Target, a bacterial DUF433 domain-containing protein: MALNLQADSASATQRLSQIVEKDPAKLGGEPVFRGTRVPVKSLFDHLGAGDSVDTFMDDFPGVTREQIQAVLEAAGQHLLEEVQNR

Starting nanobody, numbered sequentially: QVQLVESGGGLVQPGGSLRLSCAASRSISRHTAMGWYRQAPGKERESVASHISARSILYADSVKGRFTISRDNAKNTVYLQMNSLKPEDTAVYYCTTDDYVLNSASWGQGTQVTVSS

Modelled complex:
Amino acid sequence: MALNLQADSASATQRLSQIVEKDPAKLGGEPVFRGTRVPVKSLFDHLGAGDSVDTFMDDFPGVTREQIQAVLEAAGQHLLEEVQNR
Amino acid sequence: QVQLVESGGGLVQPGGSLRLSCAASRSISRHTAMGWYRQAPGKERESVASHISARSILYADSVKGRFTISRDNAKNTVYLQMNSLKPEDTAVYYCTTDDYVLNSASWGQGTQVTVSS
């Protein structure tokens, strides 16, 4: 059970590193969606303000639905792991 | 390629305020972020504030609560209100754009801000 939770979290973290990058030349090293200049933080800011994923993708061309889903999945898994481990 | 012209820099005492302006040479699309970097003597250039959209703004930790970025699309202008200035804020401040469609950036020539006691 615990190994499966850790493996799922480690797997999500590994997949996240494939879809998010840090580059000093892009917004001073702010985490962005790989291949873009769009901050990962901006996804959460827009969703928190009530935007749909479709609206976000229209505002930020170059970010794919696959990348967004991967980030949301990883964030949800890490949150659930933190709560379950307490 | 958009031209960016900064203004509003100068000499100010610690605790003082300055307002930087950056005018773009043409209309800036909704797919273009505008922001500010700074470079102090002998240091690497660092991001200060980025207006990604009306709903998404980034600040460097060192300026949070003291600096405010705002954008006036009708004037093709971004502003940086700098309050409670410290000697550590002394730098050349550069206006930037990040175009998400073209995946490219543009830079202004910079404006000097000097905070000295």

The structures and binding effects described here were computed, not measured.

## Mutant 1

Next to the starting template, Ile52Val + Leu58Asp was predicted to bind far worse. In CDR2, the shorter Val52 still touched target Pro39 and Phe60 but no longer reached Leu27. Asp58 exchanged leucine's packing against target Glu30 and Pro39 for a salt bridge to Lys41, while sitting near the like-charged Asp45. Lost packing and repulsion probably outweighed the bridge.

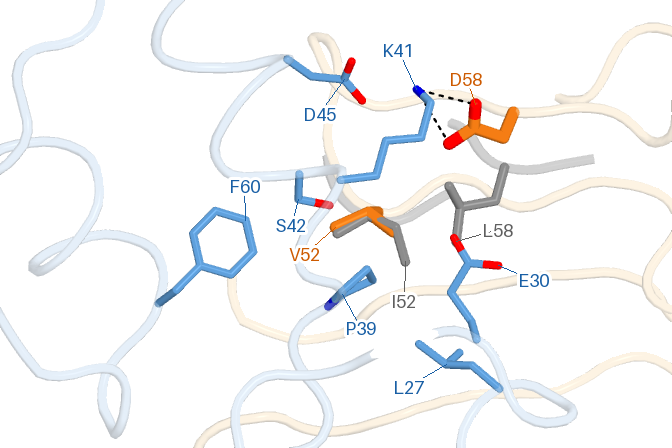
Ile52Val + Leu58Asp near target Leu27, Pro39 and Lys41, with old side chains gray, new ones orange and target residues blue. Dashes in these pictures mark polar contacts in a single prediction; a bond that most other predictions lack is treated as absent in the text.

## Mutant 2

With Ile52Leu + Ala105Asp, binding was expected to fall sharply relative to the template. Leu52 kept target Leu27 and Pro39 but lost Phe60, suggesting that branching mattered as well as size. Binder Leu58 slipped off target Pro39, although binder Ile57 gained a backbone hydrogen bond to Lys41. CDR3 position 105 only grazed target Arg37, before and after.

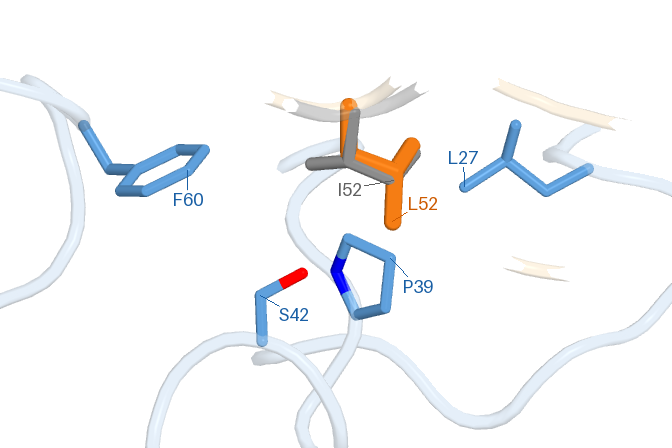
Ile52Leu beside target Leu27, Pro39 and Phe60.

## Mutant 3

When His31Arg + Leu58Asn was modeled, the complex was strongly destabilized. In CDR1, Arg31 stayed against target Pro61 and traded packing on Asp59 for a hydrogen bond to the Asp58 backbone. Binder Asn58 hydrogen-bonded to target Lys41 but gave up leucine's packing, again apparently a poor exchange.

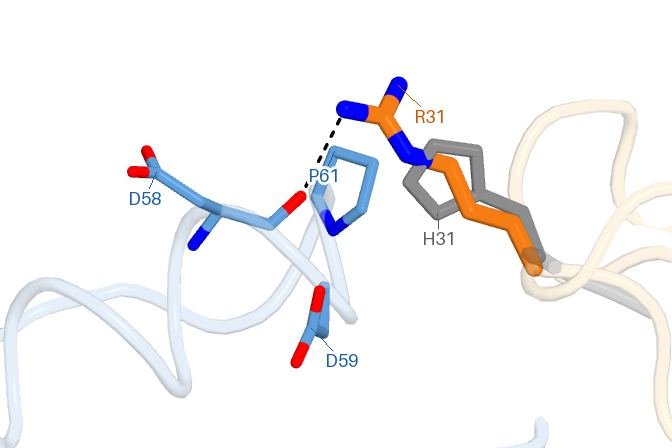
His31Arg beside target Asp58, Asp59 and Pro61.

## Mutant 4

Asp98Glu + Tyr100Leu + Asn103Asp was predicted to gain affinity, and became the template. The longer Glu98 kept the salt bridge to target Arg37 and reached Leu27, packing against it and hydrogen-bonding to its backbone. Leu100 preserved tyrosine's packing on target Arg37, Val38 and Phe60 and added a backbone-to-backbone hydrogen bond with Arg37.

Asp103 replaced a hydrogen bond to the target Gly35 backbone with a salt bridge to Arg37, and binder Val101 met target Pro61. Surrounding the arginine with acids plausibly helped, though none of these CDR3 changes was isolated.

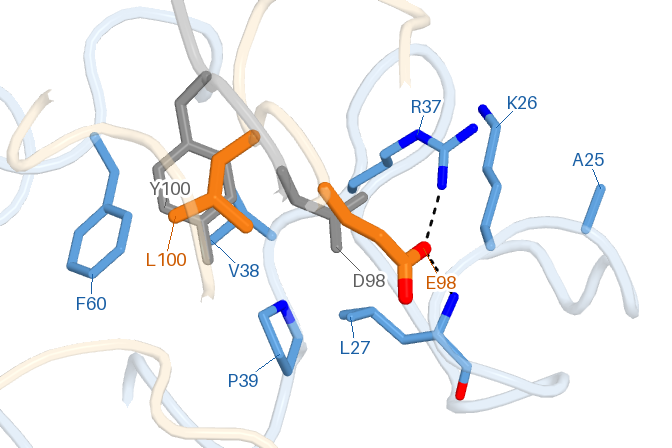
Asp98Glu and Tyr100Leu beside target Leu27, Arg37, Val38 and Phe60.

## Mutant 5

Ser50Gly + Ser56Gly was predicted to bind far worse than the template, and could not be placed reliably on the target. Binder Ser50 had only brushed target Leu27, whereas Ser56 had packed against and hydrogen-bonded to Ser42 and Asp45 on a target helix. The glycines removed that hydroxyl and may have loosened CDR2.

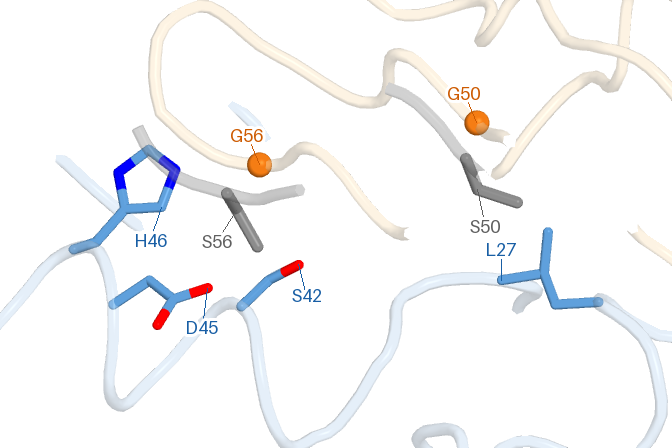
Ser50Gly + Ser56Gly near target Leu27, Ser42 and Asp45.

## Mutant 6

Binding was expected to drop steeply with Ser56Val + Leu100Phe, which gave no trustworthy binding mode. Valine could not supply serine's hydrogen bonds to target Ser42 and Asp45, while phenylalanine added bulk near target Val38 and Phe60. This mutant alone could not separate the effects.

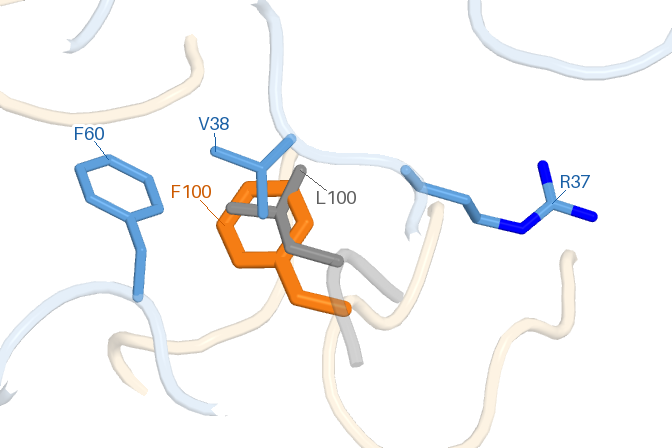
Leu100Phe beside target Arg37, Val38 and Phe60.

## Mutant 7

Modeling Leu100Phe + Ser104Asp stabilized the complex, and both changes entered the template. Phe100 gave up packing on target Arg37 but kept the backbone bond to it and the packing on Val38 and Phe60. Binder Glu98 now packed against that arginine, and the backbones of binder Asp99 and Leu102 hydrogen-bonded to it.

Asp104, like serine, made little contact, though its charge may have suited the nearby arginine. Since Phe100 was accommodated here, Ser56Val was the likelier problem in mutant 6.

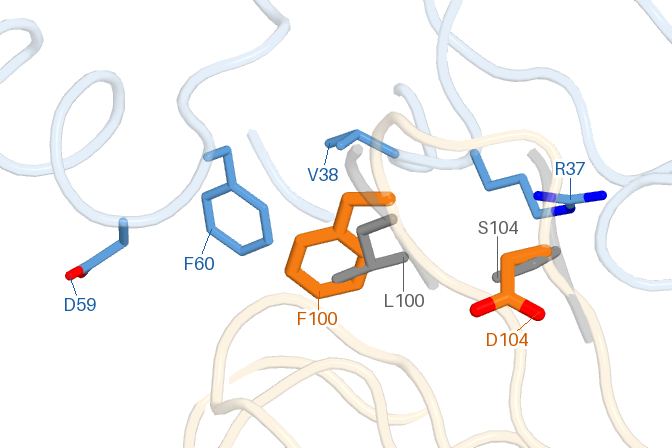
Leu100Phe + Ser104Asp near target Arg37, Val38 and Phe60.

## Mutant 8

Ala33Met + Glu98Arg + Asp103Ser was predicted to lose much of the template's affinity. The salt bridges to target Arg37 vanished, and Arg98 placed a like charge beside it, probably a costly reversal. Framework Tyr37 of the binder also lost target Leu27 and Gly28. New packing from Met33 in CDR1 onto target Leu27 and Arg37, and a Ser103 backbone bond to Arg37, did not compensate.

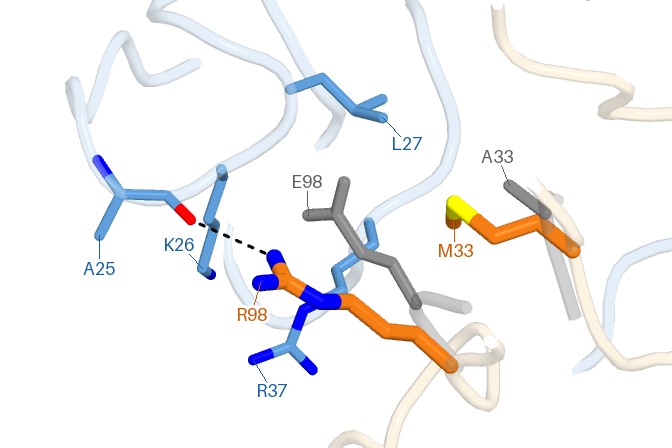
Ala33Met and Glu98Arg beside target Leu27 and Arg37.

## Mutant 9

Compared with the template, Leu58Val + Asp99Asn + Phe100Met was a far weaker predicted binder. Val58 fell short of target Lys41, and Asn99 lost the backbone bond to Arg37. Met100 lay against target Arg37 instead of Val38 and Phe60, suggesting that a flexible chain held this hydrophobic patch poorly. Contacts from binder His31 and Tyr37 were also lost.

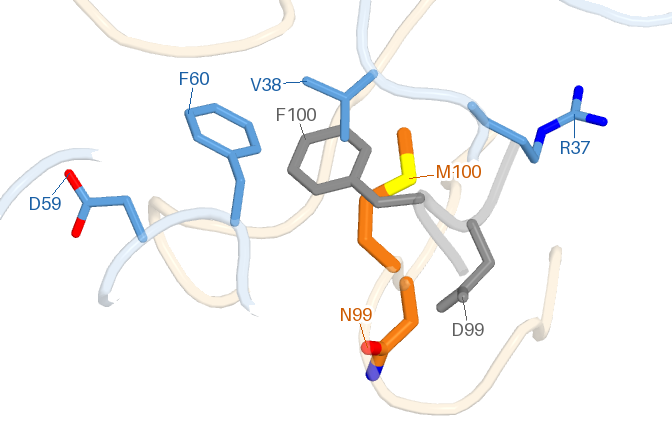
Asp99Asn and Phe100Met near target Arg37, Val38 and Phe60.

## Mutant 10

For Ile52Trp + Leu58Phe + Leu102Trp, expected binding decreased greatly, and the docking was uncertain. Binder Ile52 and Leu58 had both rested on target Pro39, where larger rings may not have fitted. Leu102 had bonded through its backbone, so the contacts left tryptophan's effect there unclear.

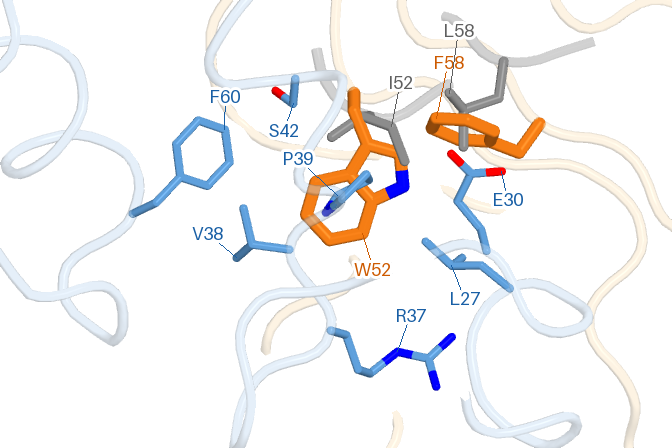
Ile52Trp and Leu58Phe around target Leu27, Pro39 and Phe60.

## Mutant 11

Phe100Val + Leu102Asp greatly destabilized the modeled complex. Neither new residue kept a steady contact, so the packing on target Val38 and Phe60 and their backbone bonds to Arg37 disappeared. Valine was probably too short for the patch. Binder His31 and Tyr37 also lost packing.

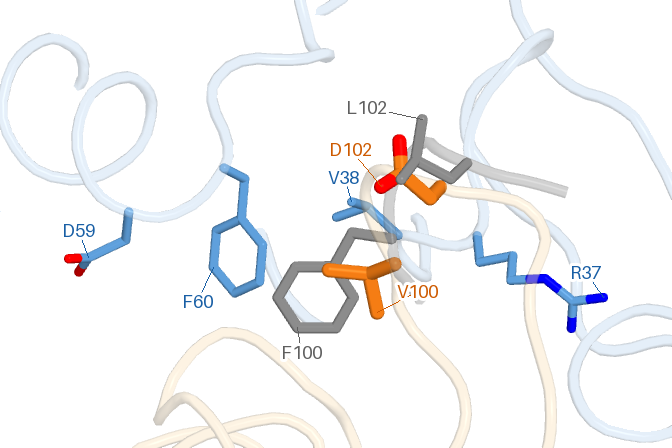
Phe100Val + Leu102Asp near target Arg37, Val38 and Phe60.

## Mutant 12

Ile52Phe + Phe100Gly was predicted to suffer a large loss of affinity, with no dependable placement on the target. Both original side chains had touched target Phe60. Glycine removed the ring from one side, and phenylalanine may have crowded the other.

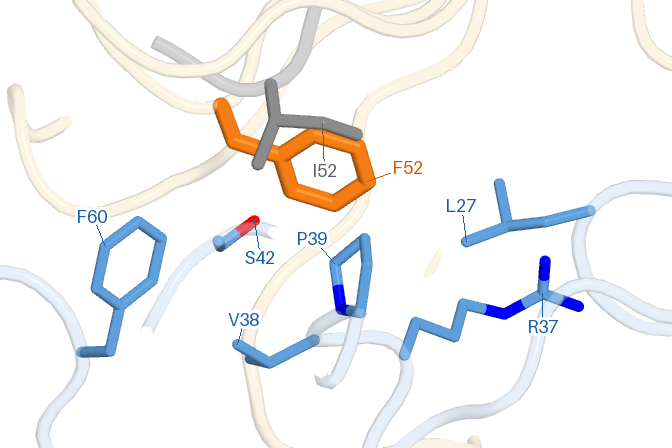
Ile52Phe beside target Leu27, Pro39 and Phe60.

## Mutant 13

Predicted binding of Arg55Tyr + Ser56Thr was far below the template's. In CDR2, Tyr55 packed along target Asp45, His46 and Ala49 but could not replace arginine's salt bridge to Asp51, a likely cost. Thr56 preserved serine's hydrogen bonds but stopped packing on target Asp45. Binder Tyr37 and Glu98 also loosened their hold on target Leu27.

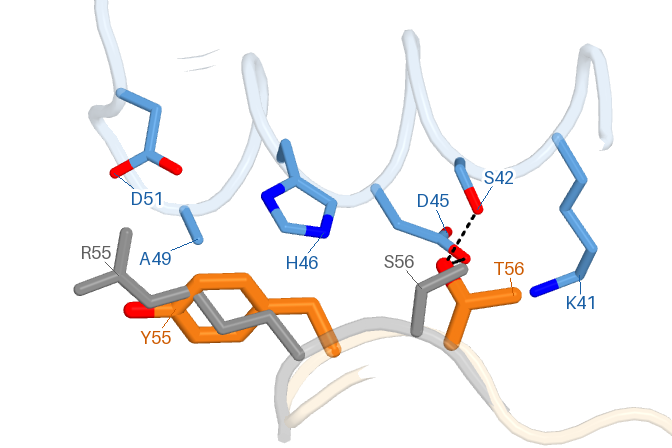
Arg55Tyr + Ser56Thr beside target Ser42, Asp45, His46 and Asp51.

## Mutant 14

Ile52Phe + Arg55Tyr was expected to reduce binding substantially. Phe52 touched target Leu27 and Pro39 but, despite its size, missed Phe60. Tyr55 again kept target His46 and Ala49 without the Asp51 bridge. Binder Tyr37 lost target Leu27 and Gly28, suggesting disruption beyond CDR2.

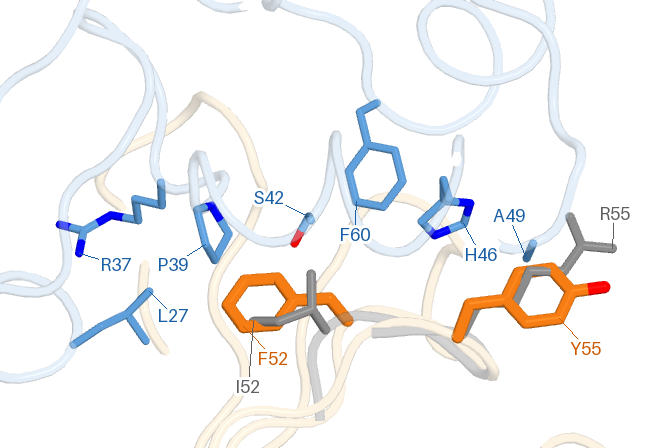
Ile52Phe + Arg55Tyr near target Leu27, Phe60, His46 and Ala49.

## Mutant 15

When Arg30Pro + Ser53Thr + Ser56Asn was modeled, the complex was severely destabilized and its arrangement was unreliable. Proline removed the CDR1 charge that had paired with target Asp58 and Asp59. The larger polar residues may also have disturbed the hydrogen bonds from binder Ser53 to target His46 and from Ser56 to Ser42 and Asp45.

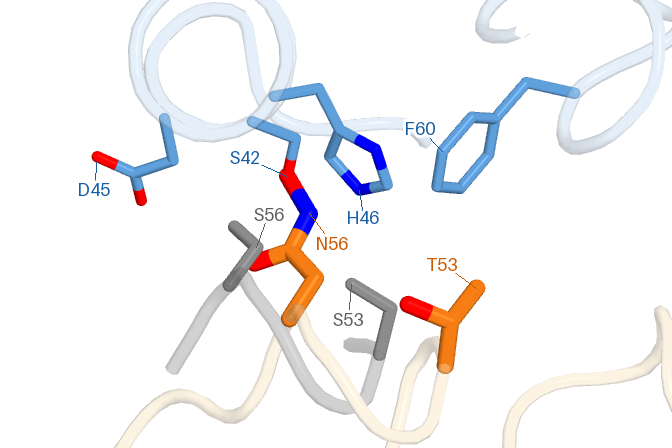
Ser53Thr and Ser56Asn beside target Ser42, Asp45 and His46.

## Mutant 16

Leu58Arg + Asp103Glu was predicted to lose considerable affinity. Arg58 formed a salt bridge with target Glu30 but left Pro39 and Lys41. Glu103 paired with target Lys26 instead of Arg37, which also lost packing from binder Glu98 and its bond to Asp99. The new charge pairs apparently could not repay the displaced contacts.

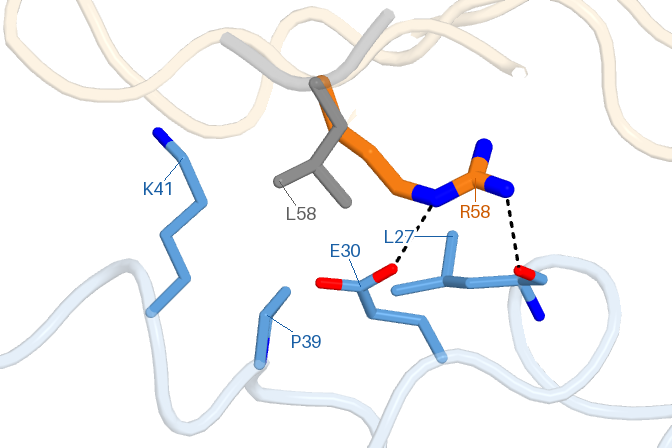
Leu58Arg beside target Glu30, Pro39 and Lys41.

## Mutant 17

Against the template, Ile52Ser + Leu58Tyr + Phe100Leu was predicted to bind much more weakly, with no convincing docking. Serine removed hydrophobic bulk from target Leu27, Pro39 and Phe60, and tyrosine may have crowded leucine's site beside Pro39. Leu100 had worked in mutant 4, making the CDR2 changes the likelier causes.

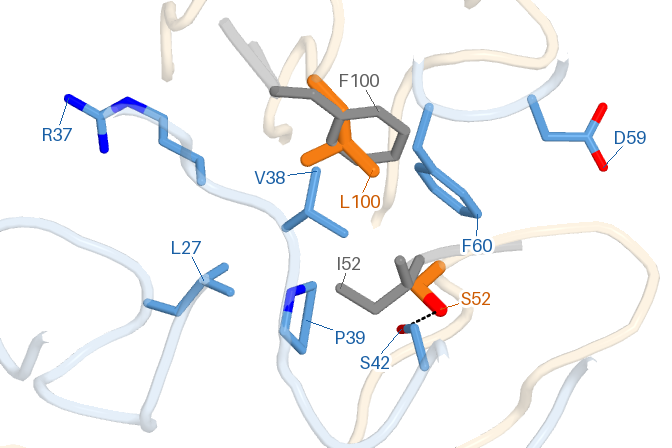
Ile52Ser and Phe100Leu near target Leu27, Val38, Pro39 and Phe60.

## Mutant 18

With Ser56Tyr + Leu58Ala + Asp104Glu, expected binding fell far below the template's, and the nanobody's position was uncertain. Tyrosine was probably too large for serine's site against target Ser42 and Asp45, and alanine too small to span Glu30, Pro39 and Lys41. Binder position 104 had offered little contact to lose.

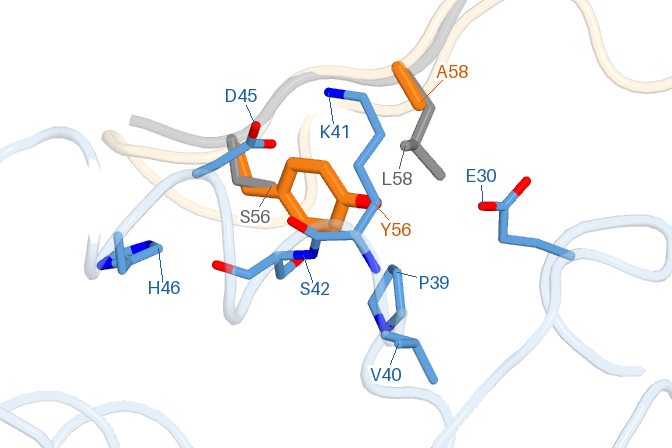
Ser56Tyr and Leu58Ala, laid onto the template's pose, near target Pro39, Lys41, Ser42 and Asp45.

## Final design

Mutant 7 was the best overall, carrying Asp98Glu + Tyr100Phe + Asn103Asp + Ser104Asp relative to the start. It had a confidently modeled interface and stronger predicted binding.

Final sequence: QVQLVESGGGLVQPGGSLRLSCAASRSISRHTAMGWYRQAPGKERESVASHISARSILYADSVKGRFTISRDNAKNTVYLQMNSLKPEDTAVYYCTTEDFVLDDASWGQGTQVTVSS

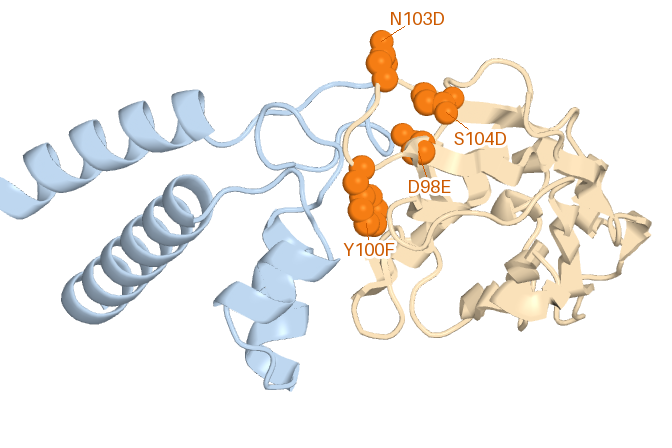
The final complex, with the target pale blue, the binder pale orange and side chains differing from the start as orange spheres.

## What the target wants

The predictions favored an acidic CDR3 around target Arg37, with salt bridges from binder Glu98 and Asp103 and backbone bonds from positions 99, 100 and 102. Binder position 100 suited phenylalanine or leucine against target Val38 and Phe60.

They also favored the original CDR2: Ile52 across target Leu27, Pro39 and Phe60; Leu58 along Glu30, Pro39 and Lys41; small hydroxyl-bearing Ser53 and Ser56 against the target helix; and Arg55 paired with Asp51. Binder Arg30 complemented target Asp58 and Asp59, binder His31 met Pro61, and framework Tyr37 held Leu27 and Gly28.

Because changes came in groups, individual costs remained inferences. The models nevertheless argued against positive charge beside target Arg37, very small residues at binder position 100, reshaping Ile52 or Ser56, and trading Leu58's packing for a polar contact.